# Tuning a nanobody against the flavin reductase RutF

Target, the actinomycete NADH-FMN oxidoreductase RutF: MTCTAAATAPVVDLPGAFRTVASSAWVVTTRSGDRPVGFTAISVASVSLQPPLLSFNVSRSSSSIDALLSERRAAVHLLADGQEHLARRFAASAAGRFPEDGSWTWDETGLPELPGVVARLAGPVHEVIEAGDSVVLLVRPEVTAVAGGTPLVHHARAYHRLEAL

Starting nanobody: QVQLVESGGGLVQAGGSLRLSCAASGSISDLGAMGWYRQAPGKQRELVAVIFVDGGTDYADSVEGRSTISSDNAKNTVYLQLSSLKPEDTAVYYCNAQEAILGFFFYENLYWGQGTQVTVSS

Predicted complex (target, then binder):
Amino acid sequence: MTCTAAATAPVVDLPGAFRTVASSAWVVTTRSGDRPVGFTAISVASVSLQPPLLSFNVSRSSSSIDALLSERRAAVHLLADGQEHLARRFAASAAGRFPEDGSWTWDETGLPELPGVVARLAGPVHEVIEAGDSVVLLVRPEVTAVAGGTPLVHHARAYHRLEAL
Amino acid sequence: QVQLVESGGGLVQAGGSLRLSCAASGSISDLGAMGWYRQAPGKQRELVAVIFVDGGTDYADSVEGRSTISSDNAKNTVYLQLSSLKPEDTAVYYCNAQEAILGFFFYENLYWGQGTQVTVSS
């Protein structure tokens, strides 16, 4: 009798568990040559103060990953409540993310900028960490701007505003 | 797997209207958005309209005010109503579906229909 797996691996429903997580909604931007690139992220996190680092995840199947890895600079935008339209736009197919309608501009360093956000951080990619079907990018911010306001929240496949208890 | 079947294309006079339909089948419970894209000869595929599971919508500037995207959840069908059609609206129109945003990270699992031709004569 040939050796086979004695038991099935445990079933892990990671998507199901993480559907219950409440997260701030961000848009990450970069460029590919002269083309703007961007996508919605709910995985942006503070990593280190010294040096200053933040992180976010990108699927290897993302339309944006090649631009991130070749440009090696990114900006992250913490969306404000009322900006769920931007969150949806950057989560849809890449073809419609950067309309010529004044909803975005190039910043002084040549990265796309979204106006009216709670906060923006931008800088070089510090490190790329391979993580299964994704990568984790660490960014070292060189530019920060904090306008304030309340962030847009994502939970249970919908966008919400915060309400104080 | 998700299958998308478009219908409702055809020849129409300028100024006319069309309603495109896209019926979804298969593993559709995880879809987060469905939409319409178009490709005219010699041009890149471009967004027309998208509707999200939470009811939010987004439209390309070129069709805003002349188009309405809607869904019938009982039939798993998304509709695109186009009015005031112009010859420049001539294209193959593709239905698109995208999996929902997962709490861990975004997936770009895009599904496409085979396309339906819309021809607007002057």

The target site includes helical L14, P15 and F18, strand residues F39, T40 and N57 to S59, the serines S61 to S64, and a helix and loop spanning A87 to R97.

All structures and outcomes here are computed predictions, with nothing measured by experiment. Residues belong to the binder unless marked as the target's, and numbering is sequential along each chain, without an antibody scheme. Each round modifies the incumbent, the best design so far. The starting design has no reliable pose.

## Round 1

Is F to S at position 52, with G to E at 56, a binding upgrade or downgrade?

A predicted downgrade, so the start stays. Neither design docks convincingly, so contacts cannot explain these CDR2 replacements.

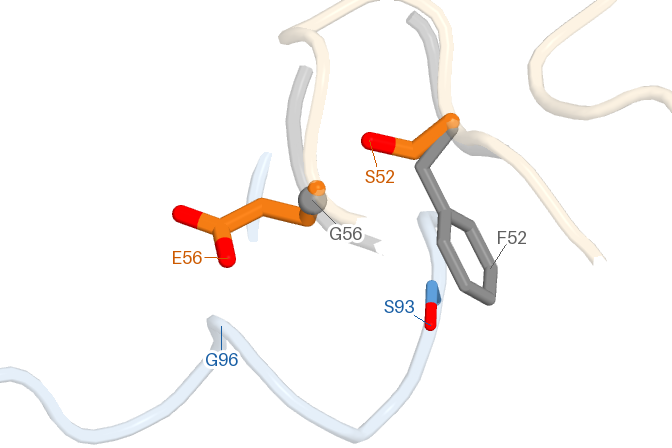
Replacements F to S at 52 and G to E at 56 appear with target S93 and G96, the old binder laid onto the new pose (old side chains gray, new orange, target blue). Only one of the repeated predictions is pictured each time, with dashes for its possible hydrogen bonds; a bond that most other predictions lack is treated as absent in the text.

## Round 2

Do G to Y at position 32, Q to N at 98 and I to R at 101 leave binding increased, decreased or unchanged?

Increased, by prediction, and all three carry forward. A credible pose emerges: Y32 in CDR1 packs against target A91 and hydrogen-bonds to target Y159. In CDR3, N98 hydrogen-bonds to the backbone of target A91, while R101 finds no steady partner. The ring and amide may anchor the binder, though no replacement is tested alone.

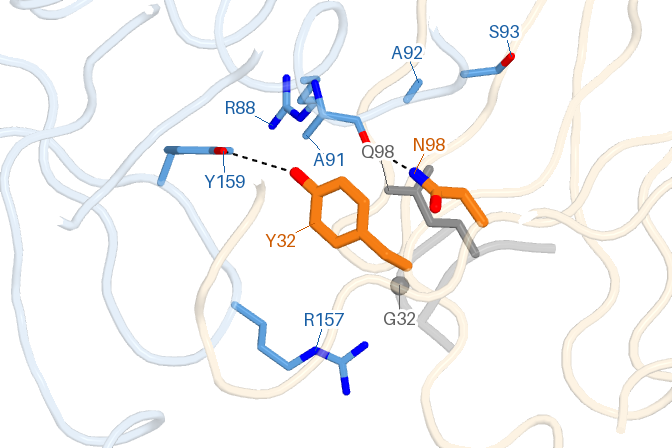
Replacements Q to N at 98 and G to Y at 32 appear with target A91, A92 and Y159.

## Round 3

What binding outcome is expected from D to W at position 58 and Y to H at 107?

Likely impaired relative to the incumbent. D58 in CDR2 forms a salt bridge with target R89, which tryptophan cannot reproduce; Y107 in CDR3 has no lasting contact. The variant's placement is uncertain.

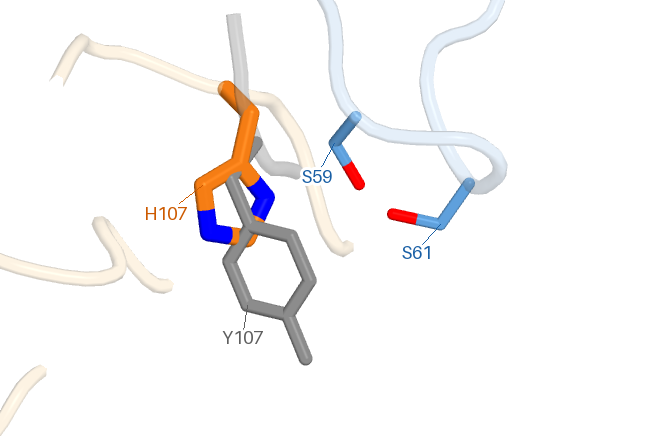
Y to H at 107 appears with target S59 and S61.

## Round 4

Is S to N at position 29, with D to G at 54, affinity-enhancing, affinity-reducing or neutral?

Strongly affinity-reducing, as modelled. S29 in CDR1 only grazes target R157, but D54 in CDR2 forms a salt bridge with target R88 and packs against target A158. Removing that carboxylate may help explain why no dependable pose remains.

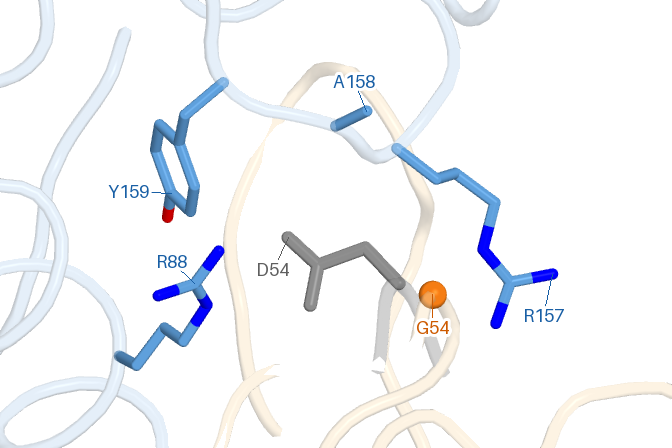
D to G at 54 appears with target R88 and A158, the variant laid onto the earlier pose.

## Round 5

Would I regret ordering D to N at position 54, G to R at 56 and L to V at 102?

Probably; predicted binding is far worse. Asparagine removes the charge paired with target R88, and arginine adds a like charge where G56 brushes that residue. Valine shortens the CDR3 side chain resting on target P15. Any of these could account for the unresolved pose.

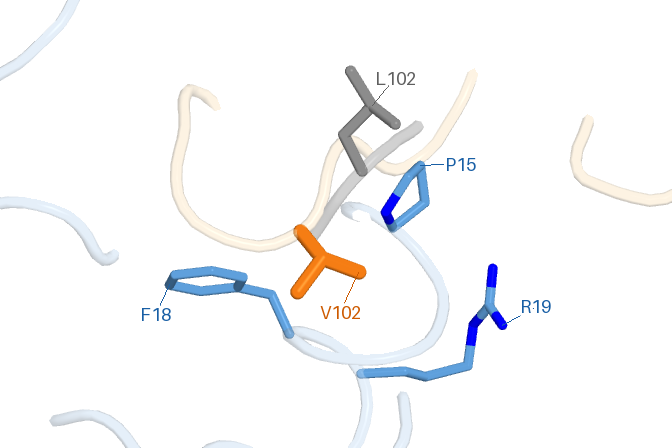
L to V at 102 appears with target P15, F18 and R19.

## Round 6

With only L to F at position 31, D to G at 58 and L to I at 102, would binding stay the same?

No, it is predicted to fall sharply. In the incumbent, L31's backbone hydrogen-bonds to target R157, D58 pairs with target R89, and L102 meets target P15. The variant loses a charge, reshapes two hydrophobic side chains and cannot be placed reliably.

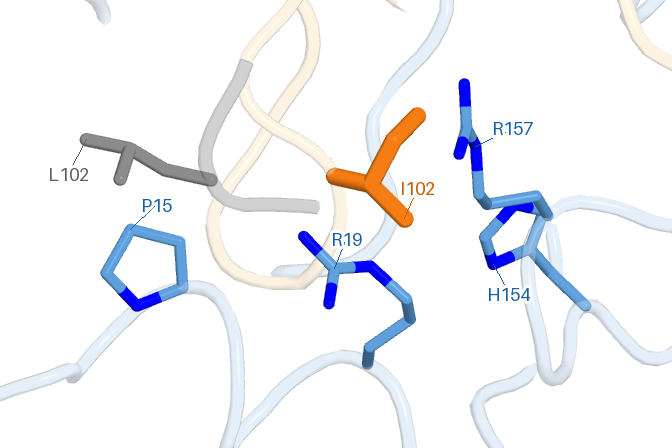
L to I at 102 appears with target P15, R19, H154 and R157.

## Round 7

Is G to Q at position 56, with F to L at 106, an upgrade or a downgrade?

A predicted downgrade. G56 hardly reaches target R88, whereas F106 in CDR3 lies against target F39, N57, V58 and S59. Leucine may cover these strands less well than a flat ring, though the variant offers no trustworthy pose.

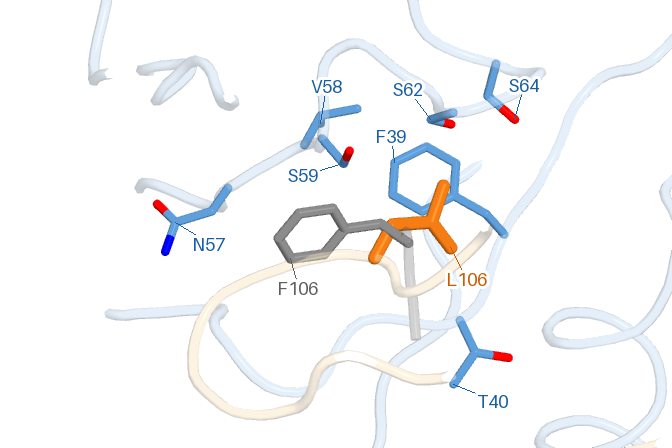
F to L at 106 appears with target F39, N57, V58 and S59.

## Round 8

Do N to E at position 98 and R to V at 101 increase binding, decrease it or leave it unchanged?

Predicted binding decreases. Glutamate cannot donate the hydrogen bond that N98 makes to the backbone of target A91, a plausible reason the pose becomes doubtful. R101 has no stable contact to lose.

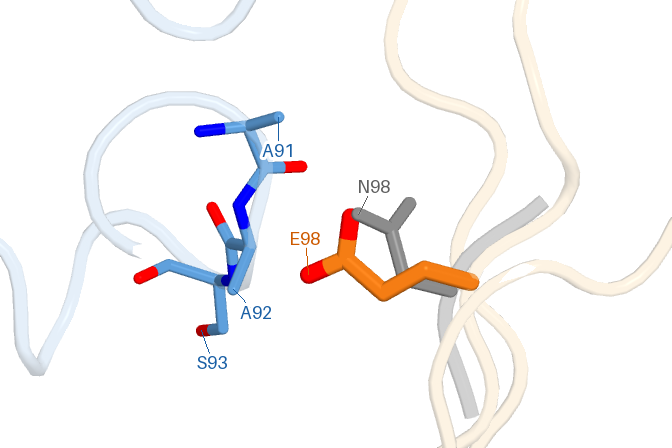
N to E at 98 appears with target A91, A92 and S93.

## Round 9

What should we expect from G to D at position 56 and F to H at 106?

Binding is expected to be impaired. Aspartate might attract target R88, which G56 skims, but histidine puts a smaller, more polar ring where F106 meets target F39 and its neighbours. No convincing pose separates these effects.

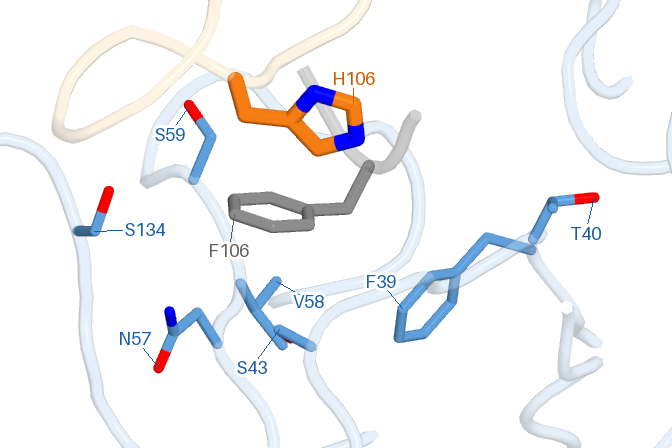
F to H at 106 appears with target F39, N57 and S59, the variant laid onto the earlier pose.

## Round 10

Is S to W at position 29, with N to L at 96, affinity-enhancing, affinity-reducing or neutral?

Strongly affinity-reducing, by prediction. S29 only brushes target R157, as N96 in CDR3 does target S93, yet the variant has no clear placement. Such light contacts do not explain the drop.

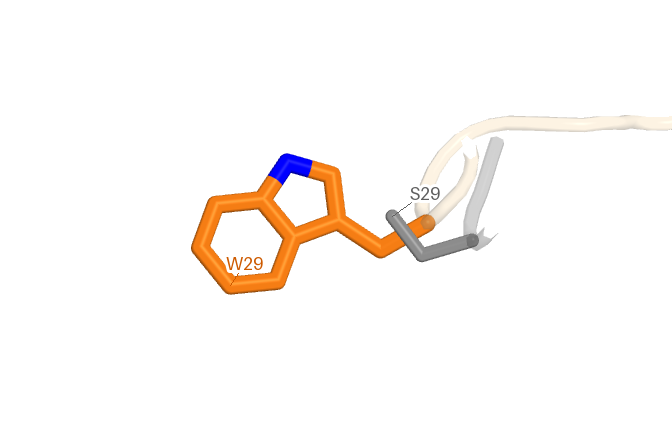
S to W at 29 appears with no target residue close enough to draw.

## Round 11

Would I regret ordering F to G at position 105 and L to D at 110?

No, predicted binding improves greatly, and both CDR3 replacements carry forward. F105 packs against target I42 and H154, whereas G105 lightly touches target N57 to S59 and S134. D110 keeps leucine's packing against target S93 and adds a hydrogen bond to it.

Elsewhere, A100 gains packing against target A91, and L102 against target T40 and I42. CDR1 loses its salt bridge to target R19 and hydrogen bonds to target R157 and Y159. Glycine's flexibility may let CDR3 reseat while aspartate suits the polar serine.

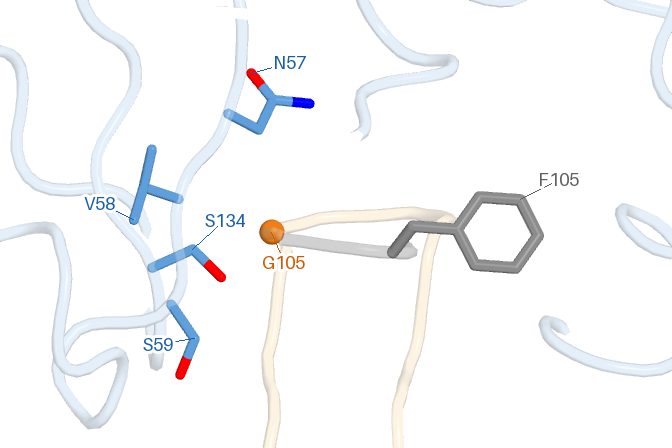
F to G at 105 appears with target N57, V58, S59 and S134, the old binder laid onto the new pose.

## Round 12

With only F to Y at position 52 and R to D at 101, would binding stay the same?

Yes, roughly, as modelled, so the incumbent stays. Y52 keeps the packing against target R88 but loses target A92. Position 101 trades glancing contacts for a salt bridge with target R157. Y32, F104 and G105 gain hydrogen bonds, but F106 loses its backbone bonds to target N57 and S59, and A100 its packing. These changes may cancel.

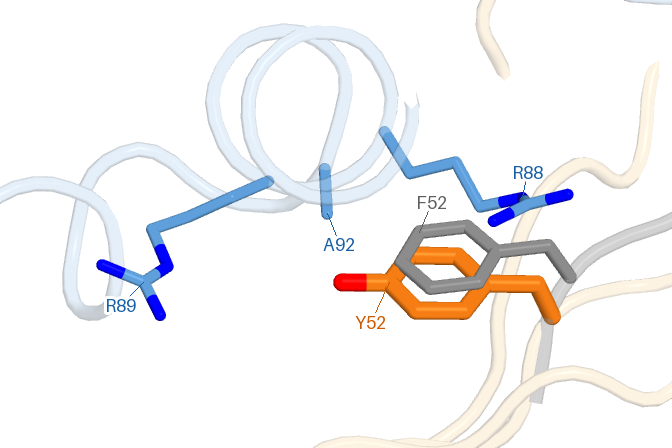
F to Y at 52 appears with target R88, R89 and A92.

## Round 13

Is F to Y at position 52, with G to I at 56, an upgrade or a downgrade?

A predicted upgrade, and both carry forward. Y52 again keeps only target R88, which I56 now packs against where glycine barely reaches. E108 gains a hydrogen bond to target S62, while D58 loses its bridge to target R89. Comparison with round 12 suggests isoleucine helps by covering arginine's nonpolar stem, although position 101 also differs.

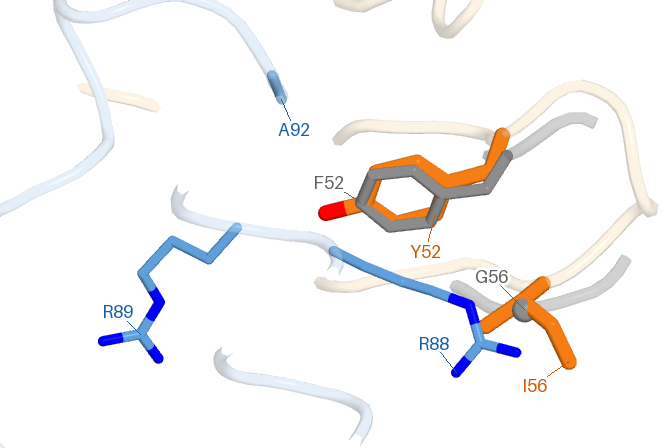
Replacements F to Y at 52 and G to I at 56 appear with target R88, R89 and A92.

## Round 14

Do Y to V at position 32 and Y to P at 52 leave binding increased, decreased or unchanged?

Greatly decreased, by prediction. Y32 covers target R88, A91 and A92, but valine reaches only target A91. P52 scarcely touches target R88, and I56, A100 and F106 also lose packing. Together, the two rings seem to support the wider interface.

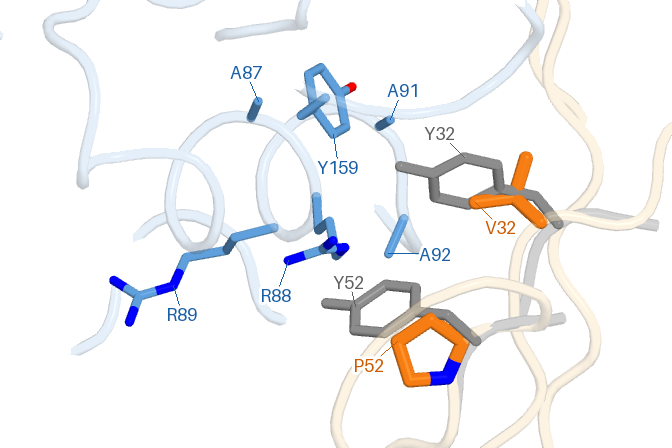
Replacements Y to V at 32 and Y to P at 52 appear with target R88, A91 and A92.

## Round 15

What outcome is expected from D to Q at position 54 and G to Y at 103?

Likely comparable binding, so neither is kept. Q54 swaps the salt bridge with target R88 for a hydrogen bond to target R157's backbone. In CDR3, G103 merely grazes target I42, while Y103 packs against target F18, R19, I42 and H154 and also bonds to that backbone. The added contact may offset the lost charge pair.

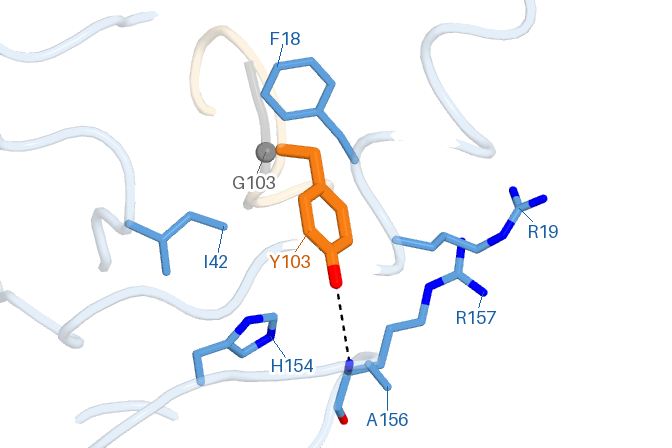
G to Y at 103 appears with target F18, R19, I42, H154 and R157.

## Round 16

Is I to D at position 56, with E to T at 108, affinity-enhancing, affinity-reducing or neutral?

Affinity-reducing, as modelled. D56 still packs against target R88 and adds a salt bridge. However, E108 in CDR3 hydrogen-bonds to target S62 and S63 and pairs with target R97, and short, neutral threonine loses all of these. A100 also loses packing, while F104 gains a backbone hydrogen bond. The lost network probably outweighs the gains.

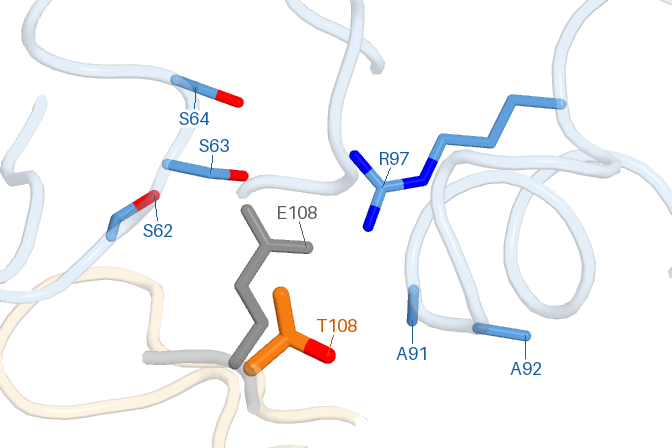
E to T at 108 appears with target S62, S63 and R97.

## What the predictions favor

The best design comes from round 13 and is predicted to bind far better than the start: QVQLVESGGGLVQAGGSLRLSCAASGSISDLYAMGWYRQAPGKQRELVAVIYVDGITDYADSVEGRSTISSDNAKNTVYLQLSSLKPEDTAVYYCNANEARLGFGFYENDYWGQGTQVTVSS

It carries Y32, Y52, I56, N98, R101, G105 and D110, and its interface is modelled with confidence.

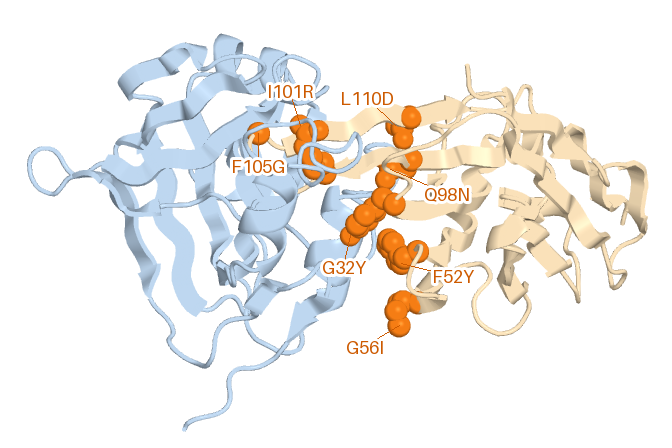
The final complex shows the target in pale blue and the binder in pale orange, with side chains differing from the start as orange spheres.

Around target R88, A91 and A92, the predictions favor aromatic rings at 32 and 52, an acid at 54, a hydrophobic side chain at 56, and compact N98 and A100. Along CDR3, they favor glycine at 105 amid hydrophobic residues: L102 against target T40 and I42, F104 against target L14, P15 and F18, and F106 against target F39 and A91, its backbone bonded to target N57 and S59. Acids suit 108 and 110, which face target serines and, for 108, target R97. Framework Y37 and W112 cover target A95.

Because replacements come in groups, individual effects remain inferences. The predictions argue against shrinking the rings at 32, 52 and 106, placing an acid at 98, or removing the acids at 54 and 108 without compensation. An extra salt bridge or more packing does not by itself ensure better predicted binding.